The target is a type 11 methyltransferase from Paenibacillus, or possibly one domain of it: MNGEKSDPLYEGAWWDEHCTFFSDEALWERGGRKQLLAYLRSFAGEPAGCRLLDVGCGPGIGTRRFAELGFCASGVDLSPGMTAAARRTGLDIRLADGCQLPYESGSFDYTVACTVVEWVRHPMALLAEMKRVTRPGGGVITAILGPRTLPHDDAFRRLYGEPANYNMLLPVELHRALTETGLSIRSTTGVRHPDVPVELYRQMDMVTKSFCSTMWIVGADKPAE

The starting design is a 63-residue minibinder: GKEEMLKTLRKMKVPFTDFKNKVQEAIKKAKEEGIDNDGMLEIVDSEISKALKNLDEFEAKLQ

This is the structural model for those sequences.
């Protein structure tokens, strides 16, 4: 459509073939995904009664964990295999492209994309839709894989004009994309890369931390009207 | 100790240097092919340089 050939990664087929990896409950009990749960609870303050959309929900493990925090959680994913698995949660799960969300504007208090923005063909369209369905005064939370993770090595090919499985979205690019979408960044947190000593990481400035993190989490506010 | 931290700092800089080289190659290739990157590659290069400078400062304090 935008001059690129159809790619299974962008059309969901790749995600169906790799569904087993993303079905691992342990991913949500440690590391970056555990930190995302803590961050989201802190960002929202009081989850009870808050409507949350999990954009790119995969098999729904994260969506269920968000519901366990007290959110009224819904999920959307492009992959038929993933959404079929996610519906076992009993939550509102829809098969949809994140760049055209099947919800009215302002339907949610919070929207979350965990390791999704860096995989989509059109990150700005995804962010625009997340902003649209988030109510004024609500929040948009994004988490991306950090620069020193395996997918970033593969993504370097896109810098040379070659096809890649991953958009190599860096923290600085995510910050710019969020700001250009019209969102106001409230806070950030990084998941420290294991080979970086804790005492050194704590002393790093934000830019250095972003390159020394396995996951970068950004919470942004949609302006009130 | 100091010696172990210095080894760690020097080891950590290798992937940053590799990444910076790849970005600089991409900037050169983009110019040669007339690809408009809206200045983002230069921003990324500048950000890596800031991170390397921060790591150099930590290294200097240990010596």
């Amino acid at each position: 459509m935008n001059g690129e050939k159809s790619d299974p990664l962008y059309e969901g087929a790749w995600w169906d073939e790799h569904c087993t990896f993303f079905s691992d409950e342990a991913l949500w009990e440690r590391g970056g995904r555990k930190q995302l749960l803590a961050y989201l609870r802190s960002f929202a303050g009081e989850p009870a009664g808050c409507r949350l959309l999990d954009v790119g929900c995969g098999p729904g493990i994260g969506t269920r964990r968000f519901a366990e925090l007290g959110f009224c959680a819904s999920g959307v994913d492009l992959s038929p295999g993933m959404t079929a698995a996610a519906r076992r949660t009993g939550l509102d799960i829809r098969l949809a492209d994140g760049c055209q969300l099947p919800y009215e504007s302002g339907s949610f208090d919070y929207t979350v994309a965990c390791t999704v923005v860096e995989w989509v063909r059109h990150p700005m369209a995804l962010l625009a839709e997340m902003k649209r369905v988030t109510r004024p005064g609500g929040g948009v939370i994004t988490a991306i894989l950090g620069p020193r993770t395996l997918p970033h090595d593969d993504a370097f090919r896109r810098l040379y004009g070659e096809p890649a499985n991953y958009n190599m979205l860096l923290p600085v690019e995510l910050h710019r994309a969020l700001t250009e979408t019209g969102l106001s960044i409230r806070s950030t947190t990084g998941v420290r890369h294991p080979d970086v000593p804790v005492e050194l990481y704590r002393q790093m400035d934000m830019v250095t931390k972003s390159f020394c993190s396995t996951m970068w989490i950004v919470g942004a506010d949609k302006p009130a009207e | 100790g100091k010696e172990e931290m210095l080894k760690t700092l020097r080891k950590m800089k290798v992937p940053f240097t590799d990444f910076k080289n790849k970005v600089q190659e991409a900037i050169k290739k983009a110019k040669e092919e007339g690809i408009d990157n809206d200045g983002m590659l230069e921003i990324v290069d500048s950000e890596i340089s800031k991170a390397l400078k921060n790591l150099d400062e930590f290294e200097a304090k240990l010596q």

The site is largely helical. Binder helix 1 lays M5, T8, L9 and M12 along the target's V196 to L200 stretch, sets F16 and F19 against target F211, and continues past target F156 and Y160. In the binder's loop, D38 forms a salt bridge with target R176. Helix 2 runs back over target L170, V172 and T208, bringing F58 to target L200, Q203 and M204.

Every structure and every effect on binding here comes from a computational prediction, and none is measured. Each mutant carries swaps in the binder and is compared with the reference, the best design so far.

## Mutant 1: K22D+M40K

Predicted binding after K22D+M40K is worse than that of the starting design, which remains the reference. There, K22 rests on target F156, and M40 on target E173 and R176. The mutant has no reliable bound structure, so its contacts are unknown. Aspartate may be too short and polar to cover F156, and lysine may be repelled by R176, but the two effects cannot be separated.

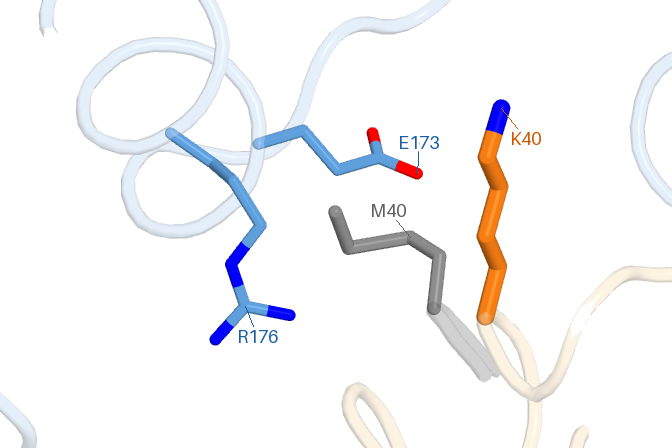
M40K beside target E173 and R176, with the old side chain in gray, the new one in orange and target residues in blue. Each close-up shows one of several predicted models, with close polar atoms joined by dashes; only those that persist from model to model count as bonds in the text.

## Mutant 2: P15E

If the binder undergoes P15E, its complex with the target is expected to form more readily. Proline only grazes target R148, whereas glutamate forms a salt bridge with it, and binder F16 now contacts that arginine too. Pairing the positive charge is the likely benefit, and removing a proline may also steady helix 1. P15E is carried forward.

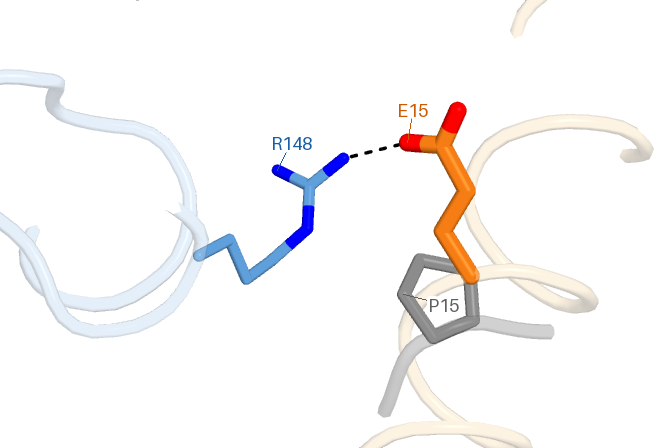
P15E beside target R148.

## Mutant 3: E47D

The binder with E47D roughly matches the reference in predicted binding. E47 lies against target V172, V207 and F211, and the shorter aspartate keeps the last two. Reaching V172 from this position seems to matter little. The reference keeps E47.

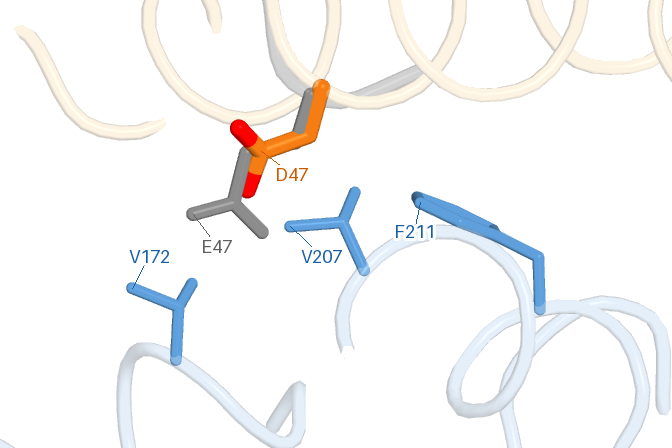
E47D with target V172, V207 and F211.

## Mutant 4: D38T

When D38T is introduced, the modelled complex is weaker. D38 pairs with target R176, and neutral threonine cannot supply that salt bridge. This is a plausible cause, although the mutant's placement is too uncertain to show new contacts. D38 stays.

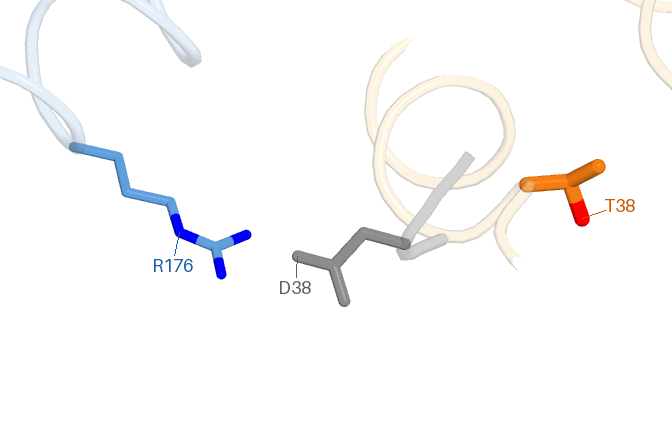
D38T near target R176, with the mutant laid onto the reference's pose.

## Mutant 5: L41M

Computed binding after L41M is on par with that of the reference. Leucine and methionine both lean on target L159, which apparently accepts either of these similarly sized nonpolar partners. The swap is not kept.

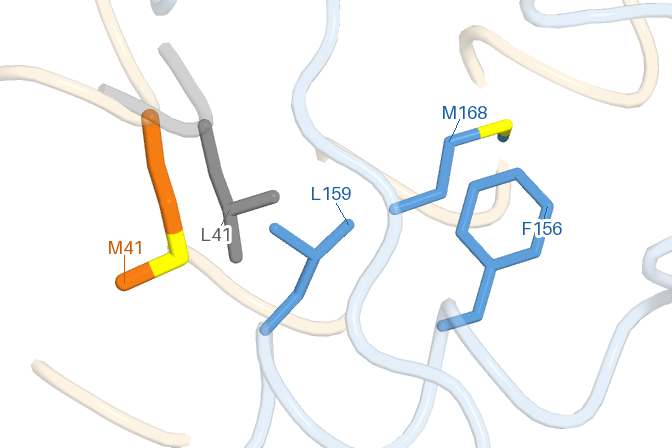
L41M with target F156, L159 and M168.

## Mutant 6: T8K

With T8K, the complex is predicted to form about as readily as before. Lysine touches target P197 as threonine does, probably through its hydrocarbon stem. Binder M5 loses contact with target E199 at no evident cost. The reference is unchanged.

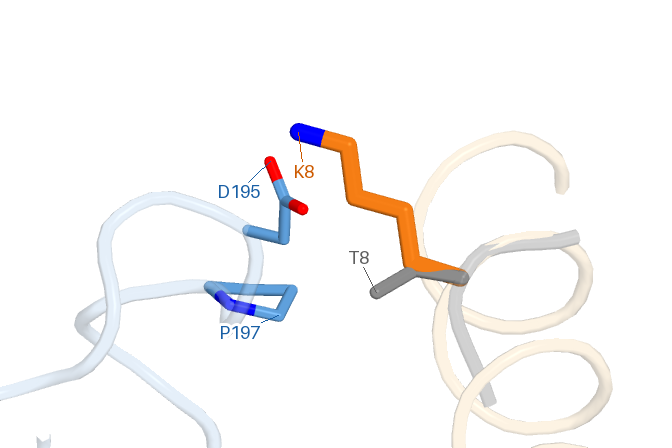
T8K with target D195 and P197.

## Mutant 7: M5Q+F16Y

The binder with M5Q+F16Y is predicted to underperform the reference by a wide margin. In the reference, M5 covers target P197, E199 and L200, while F16 sits among target R148, F211 and C212. Both swaps add polarity to nonpolar side chains, and no trustworthy arrangement of the complex emerges. This mutant alone cannot apportion the blame, and both swaps are dropped.

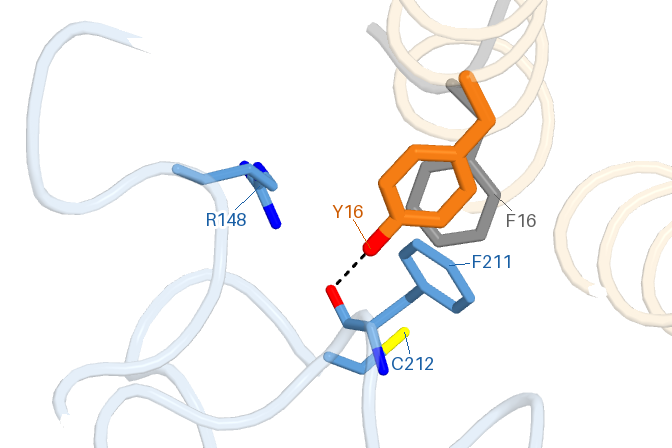
F16Y with target R148, F211 and C212.

## Mutant 8: N54K

When N54K is introduced, the complex is expected to be weaker. N54 rests against target T208 and hydrogen bonds to it. The mutant cannot be placed with confidence, but a long, charged lysine is probably a poor substitute for the amide in that bond. N54 is retained.

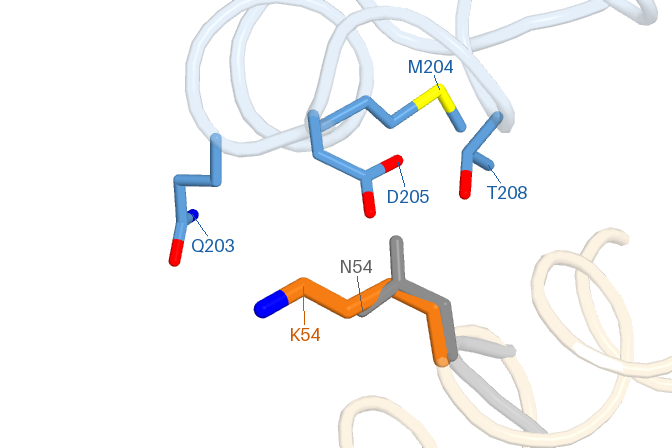
N54K with target Q203, M204, D205 and T208.

## Mutant 9: F16Y

Predicted binding after F16Y alone is far worse than that of the reference. Again there is no dependable bound structure. Tyrosine adds only a hydroxyl, which suggests that the space by target R148, F211 and C212 lacks either room or a hydrogen bond partner for it. F16Y is thus enough to account for mutant 7, and the effect of M5Q remains unknown. F16 stays.

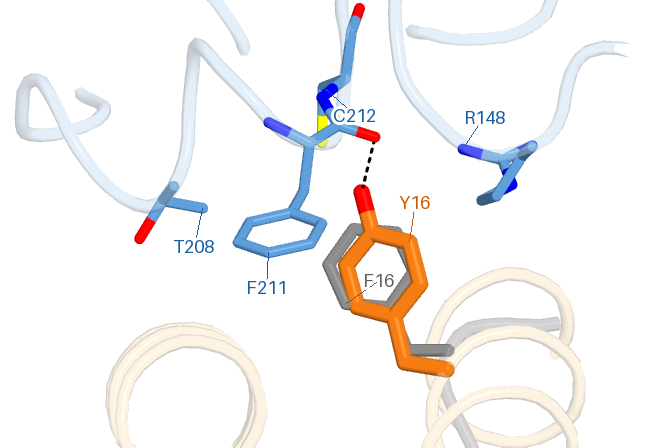
F16Y with target R148, T208, F211 and C212.

## Mutant 10: F58L

If the binder undergoes F58L, the complex is predicted to form far more readily. Leucine meets the same target residues as phenylalanine: L200, Q203 and M204. The differences appear elsewhere, as binder M12 reaches target M204 and binder N54 reaches target D205, while a salt bridge between binder K22 and target D153 is lost. The smaller side chain may let its neighbours settle closer to the target. F58L joins P15E in the reference.

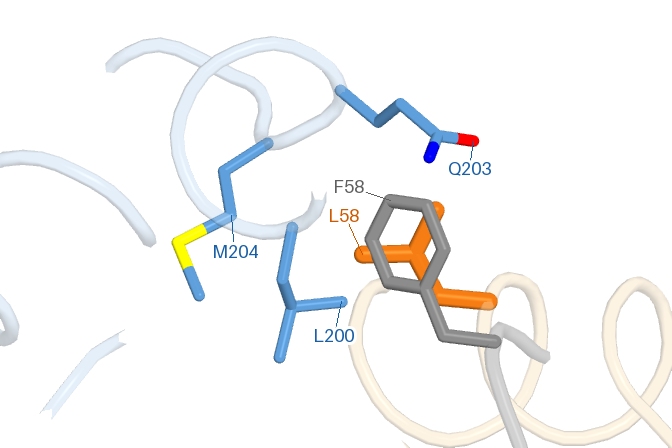
F58L with target L200, Q203 and M204.

## Mutant 11: I43Y

The binder with I43Y about matches the reference in computed binding. Tyrosine keeps isoleucine's contact with target V172 and extends to R176, which also gains backbone hydrogen bonds with binder D38 and G39. However, D38 comes close to the like charge of target E180, binder F16 leaves target R148, and binder E47 leaves target F211. Gains and losses may cancel, and the swap is set aside.

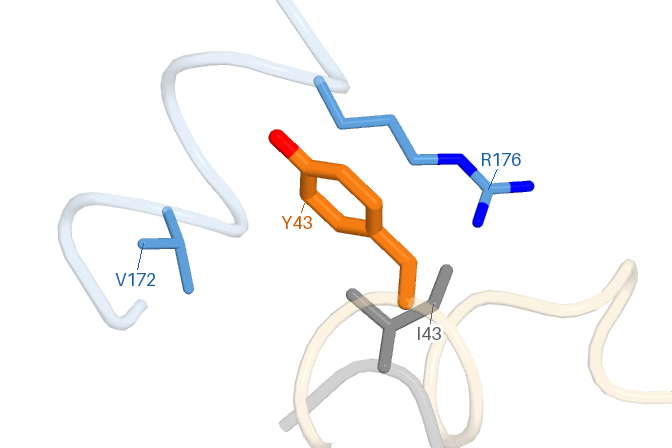
I43Y with target V172 and R176.

## Mutant 12: L9I+F19M

When L9I+F19M is introduced, the modelled complex is tighter. Position 9 stays on target L200. F19, which in the current reference lies against target H152, gives way to a methionine on target F211. Binder E4 and T8 gain contacts with target P197 and L200 respectively, and D38 gains a backbone hydrogen bond with target R176, though F16 loses target R148. Flexible methionine may fit beside F211 better than a rigid ring does, but neither swap is tested alone. Both are carried forward.

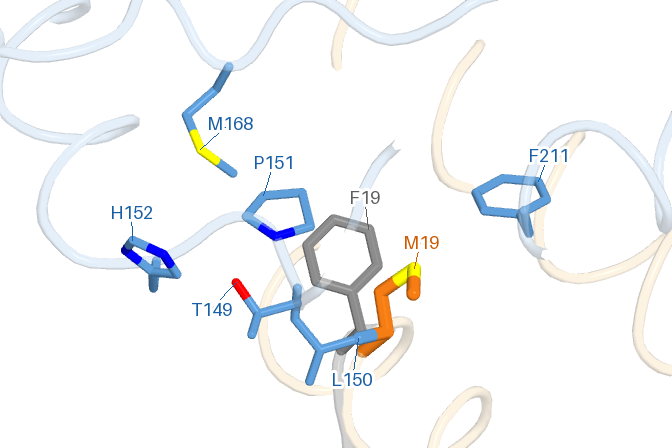
F19M with target T149, L150, P151, H152, M168 and F211.

## Mutant 13: N54Q

Expected binding after N54Q is on par with that of the reference. Both amides hydrogen bond to target T208 and the backbone of D205, and glutamine also reaches the backbone of Q203. Binder K11 gains a salt bridge with target D195, while L58 loses target M204. Taken with N54K, this suggests that the amide matters more than its exact reach. The reference keeps N54.

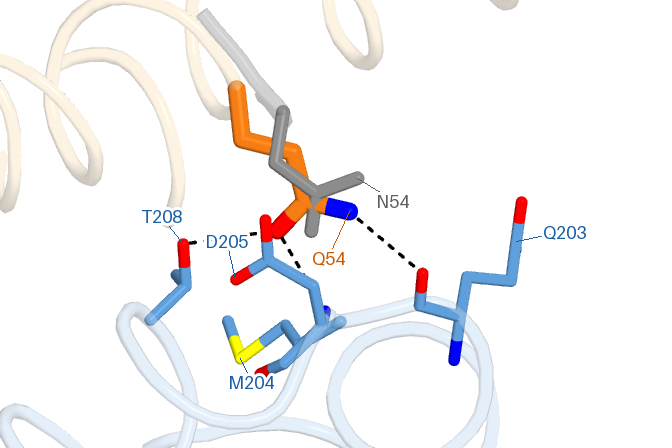
N54Q with target Q203, M204, D205 and T208.

## Mutant 14: I9F+A26M

With I9F+A26M, the complex is predicted to form far less readily. A26 only brushes target L159, whereas methionine lies on target F156 and makes a backbone hydrogen bond with Y160. F9 still meets target L200, but binder E4, M5 and T8 lose target P197, E199 and L200 respectively. Added bulk at either position may lift the start of helix 1 away. Neither swap is kept.

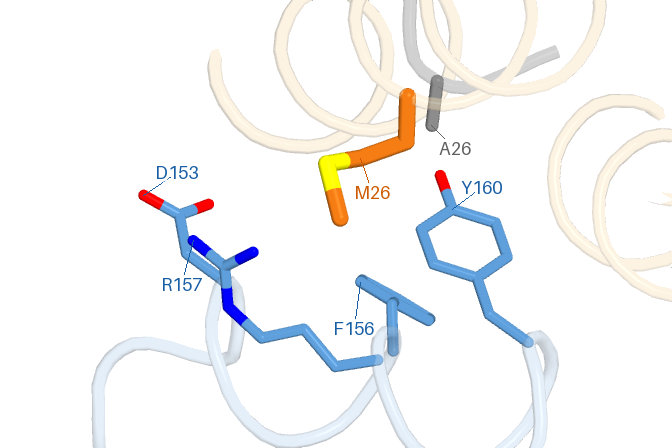
A26M with target D153, F156, R157 and Y160.

## Mutant 15: E47Y

The binder with E47Y is predicted to roughly match the reference. Tyrosine covers target V172, V207 and F211, as glutamate does. New contacts from binder M40, L41 and I43 to target L159, F156 and R176 respectively bring no clear benefit. Together with E47D, this points to a position tolerant of changes in size and charge. E47 stays.

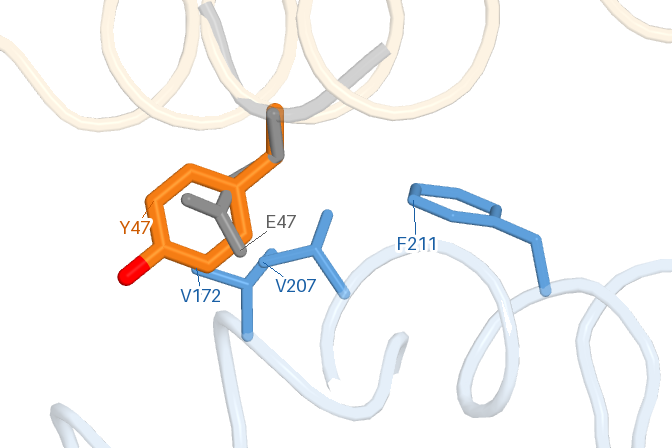
E47Y with target V172, V207 and F211.

## Mutant 16: I43E+V44I

When I43E+V44I is introduced, the computed complex is tighter. In the current reference, I43 only skims target V172 and R176, whereas glutamate rests on V172 and forms a salt bridge with R176. I44 keeps valine's contact with target L170 and extends to E173. Charge pairing, fuller packing or both could be responsible. Both swaps are kept.

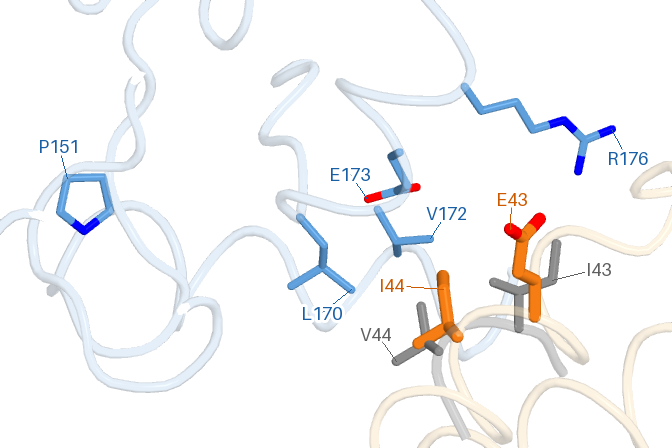
I43E+V44I with target P151, L170, V172, E173 and R176.

## The resulting design

The best design overall is mutant 16, which carries L9I+P15E+F19M+I43E+V44I+F58L and is predicted to bind far better than the start, with a confidently modelled interface.

Its sequence is: GKEEMLKTIRKMKVEFTDMKNKVQEAIKKAKEEGIDNDGMLEEIDSEISKALKNLDELEAKLQ

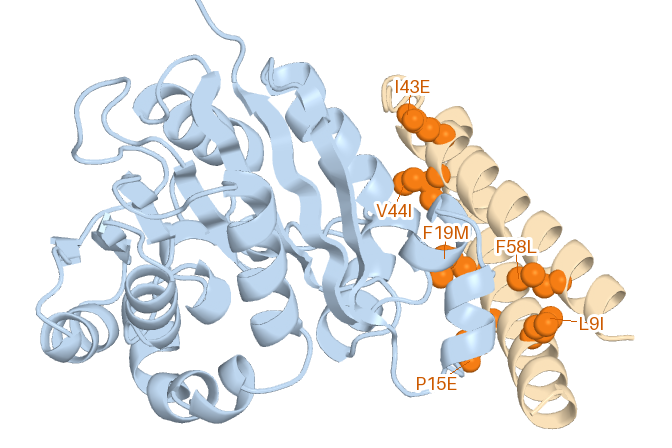
The whole final complex, with the target in pale blue, the binder in pale orange and side chains that differ from the start as orange spheres.

## What this target wants

The predictions favor a nonpolar binder face with carefully sized side chains. It has phenylalanine at 16 against target F211 and C212, and leucine rather than phenylalanine at 58 by target Q203 and M204. Isoleucine at 9 and methionine at 19, favored as a pair, cover target L200 and F211.

Around that face, the predictions favor acids opposite the target's arginines: E15 for R148, and D38 and E43 for R176, with E43 tested only alongside I44. Position 54 suits an amide that can hydrogen bond to target T208. Positions 8, 41 and 47 tolerate the alternatives tried.

The swaps to avoid, by these predictions, are tyrosine at 16, threonine at 38, lysine at 54, the charged pair K22D+M40K and the bulky pair I9F+A26M.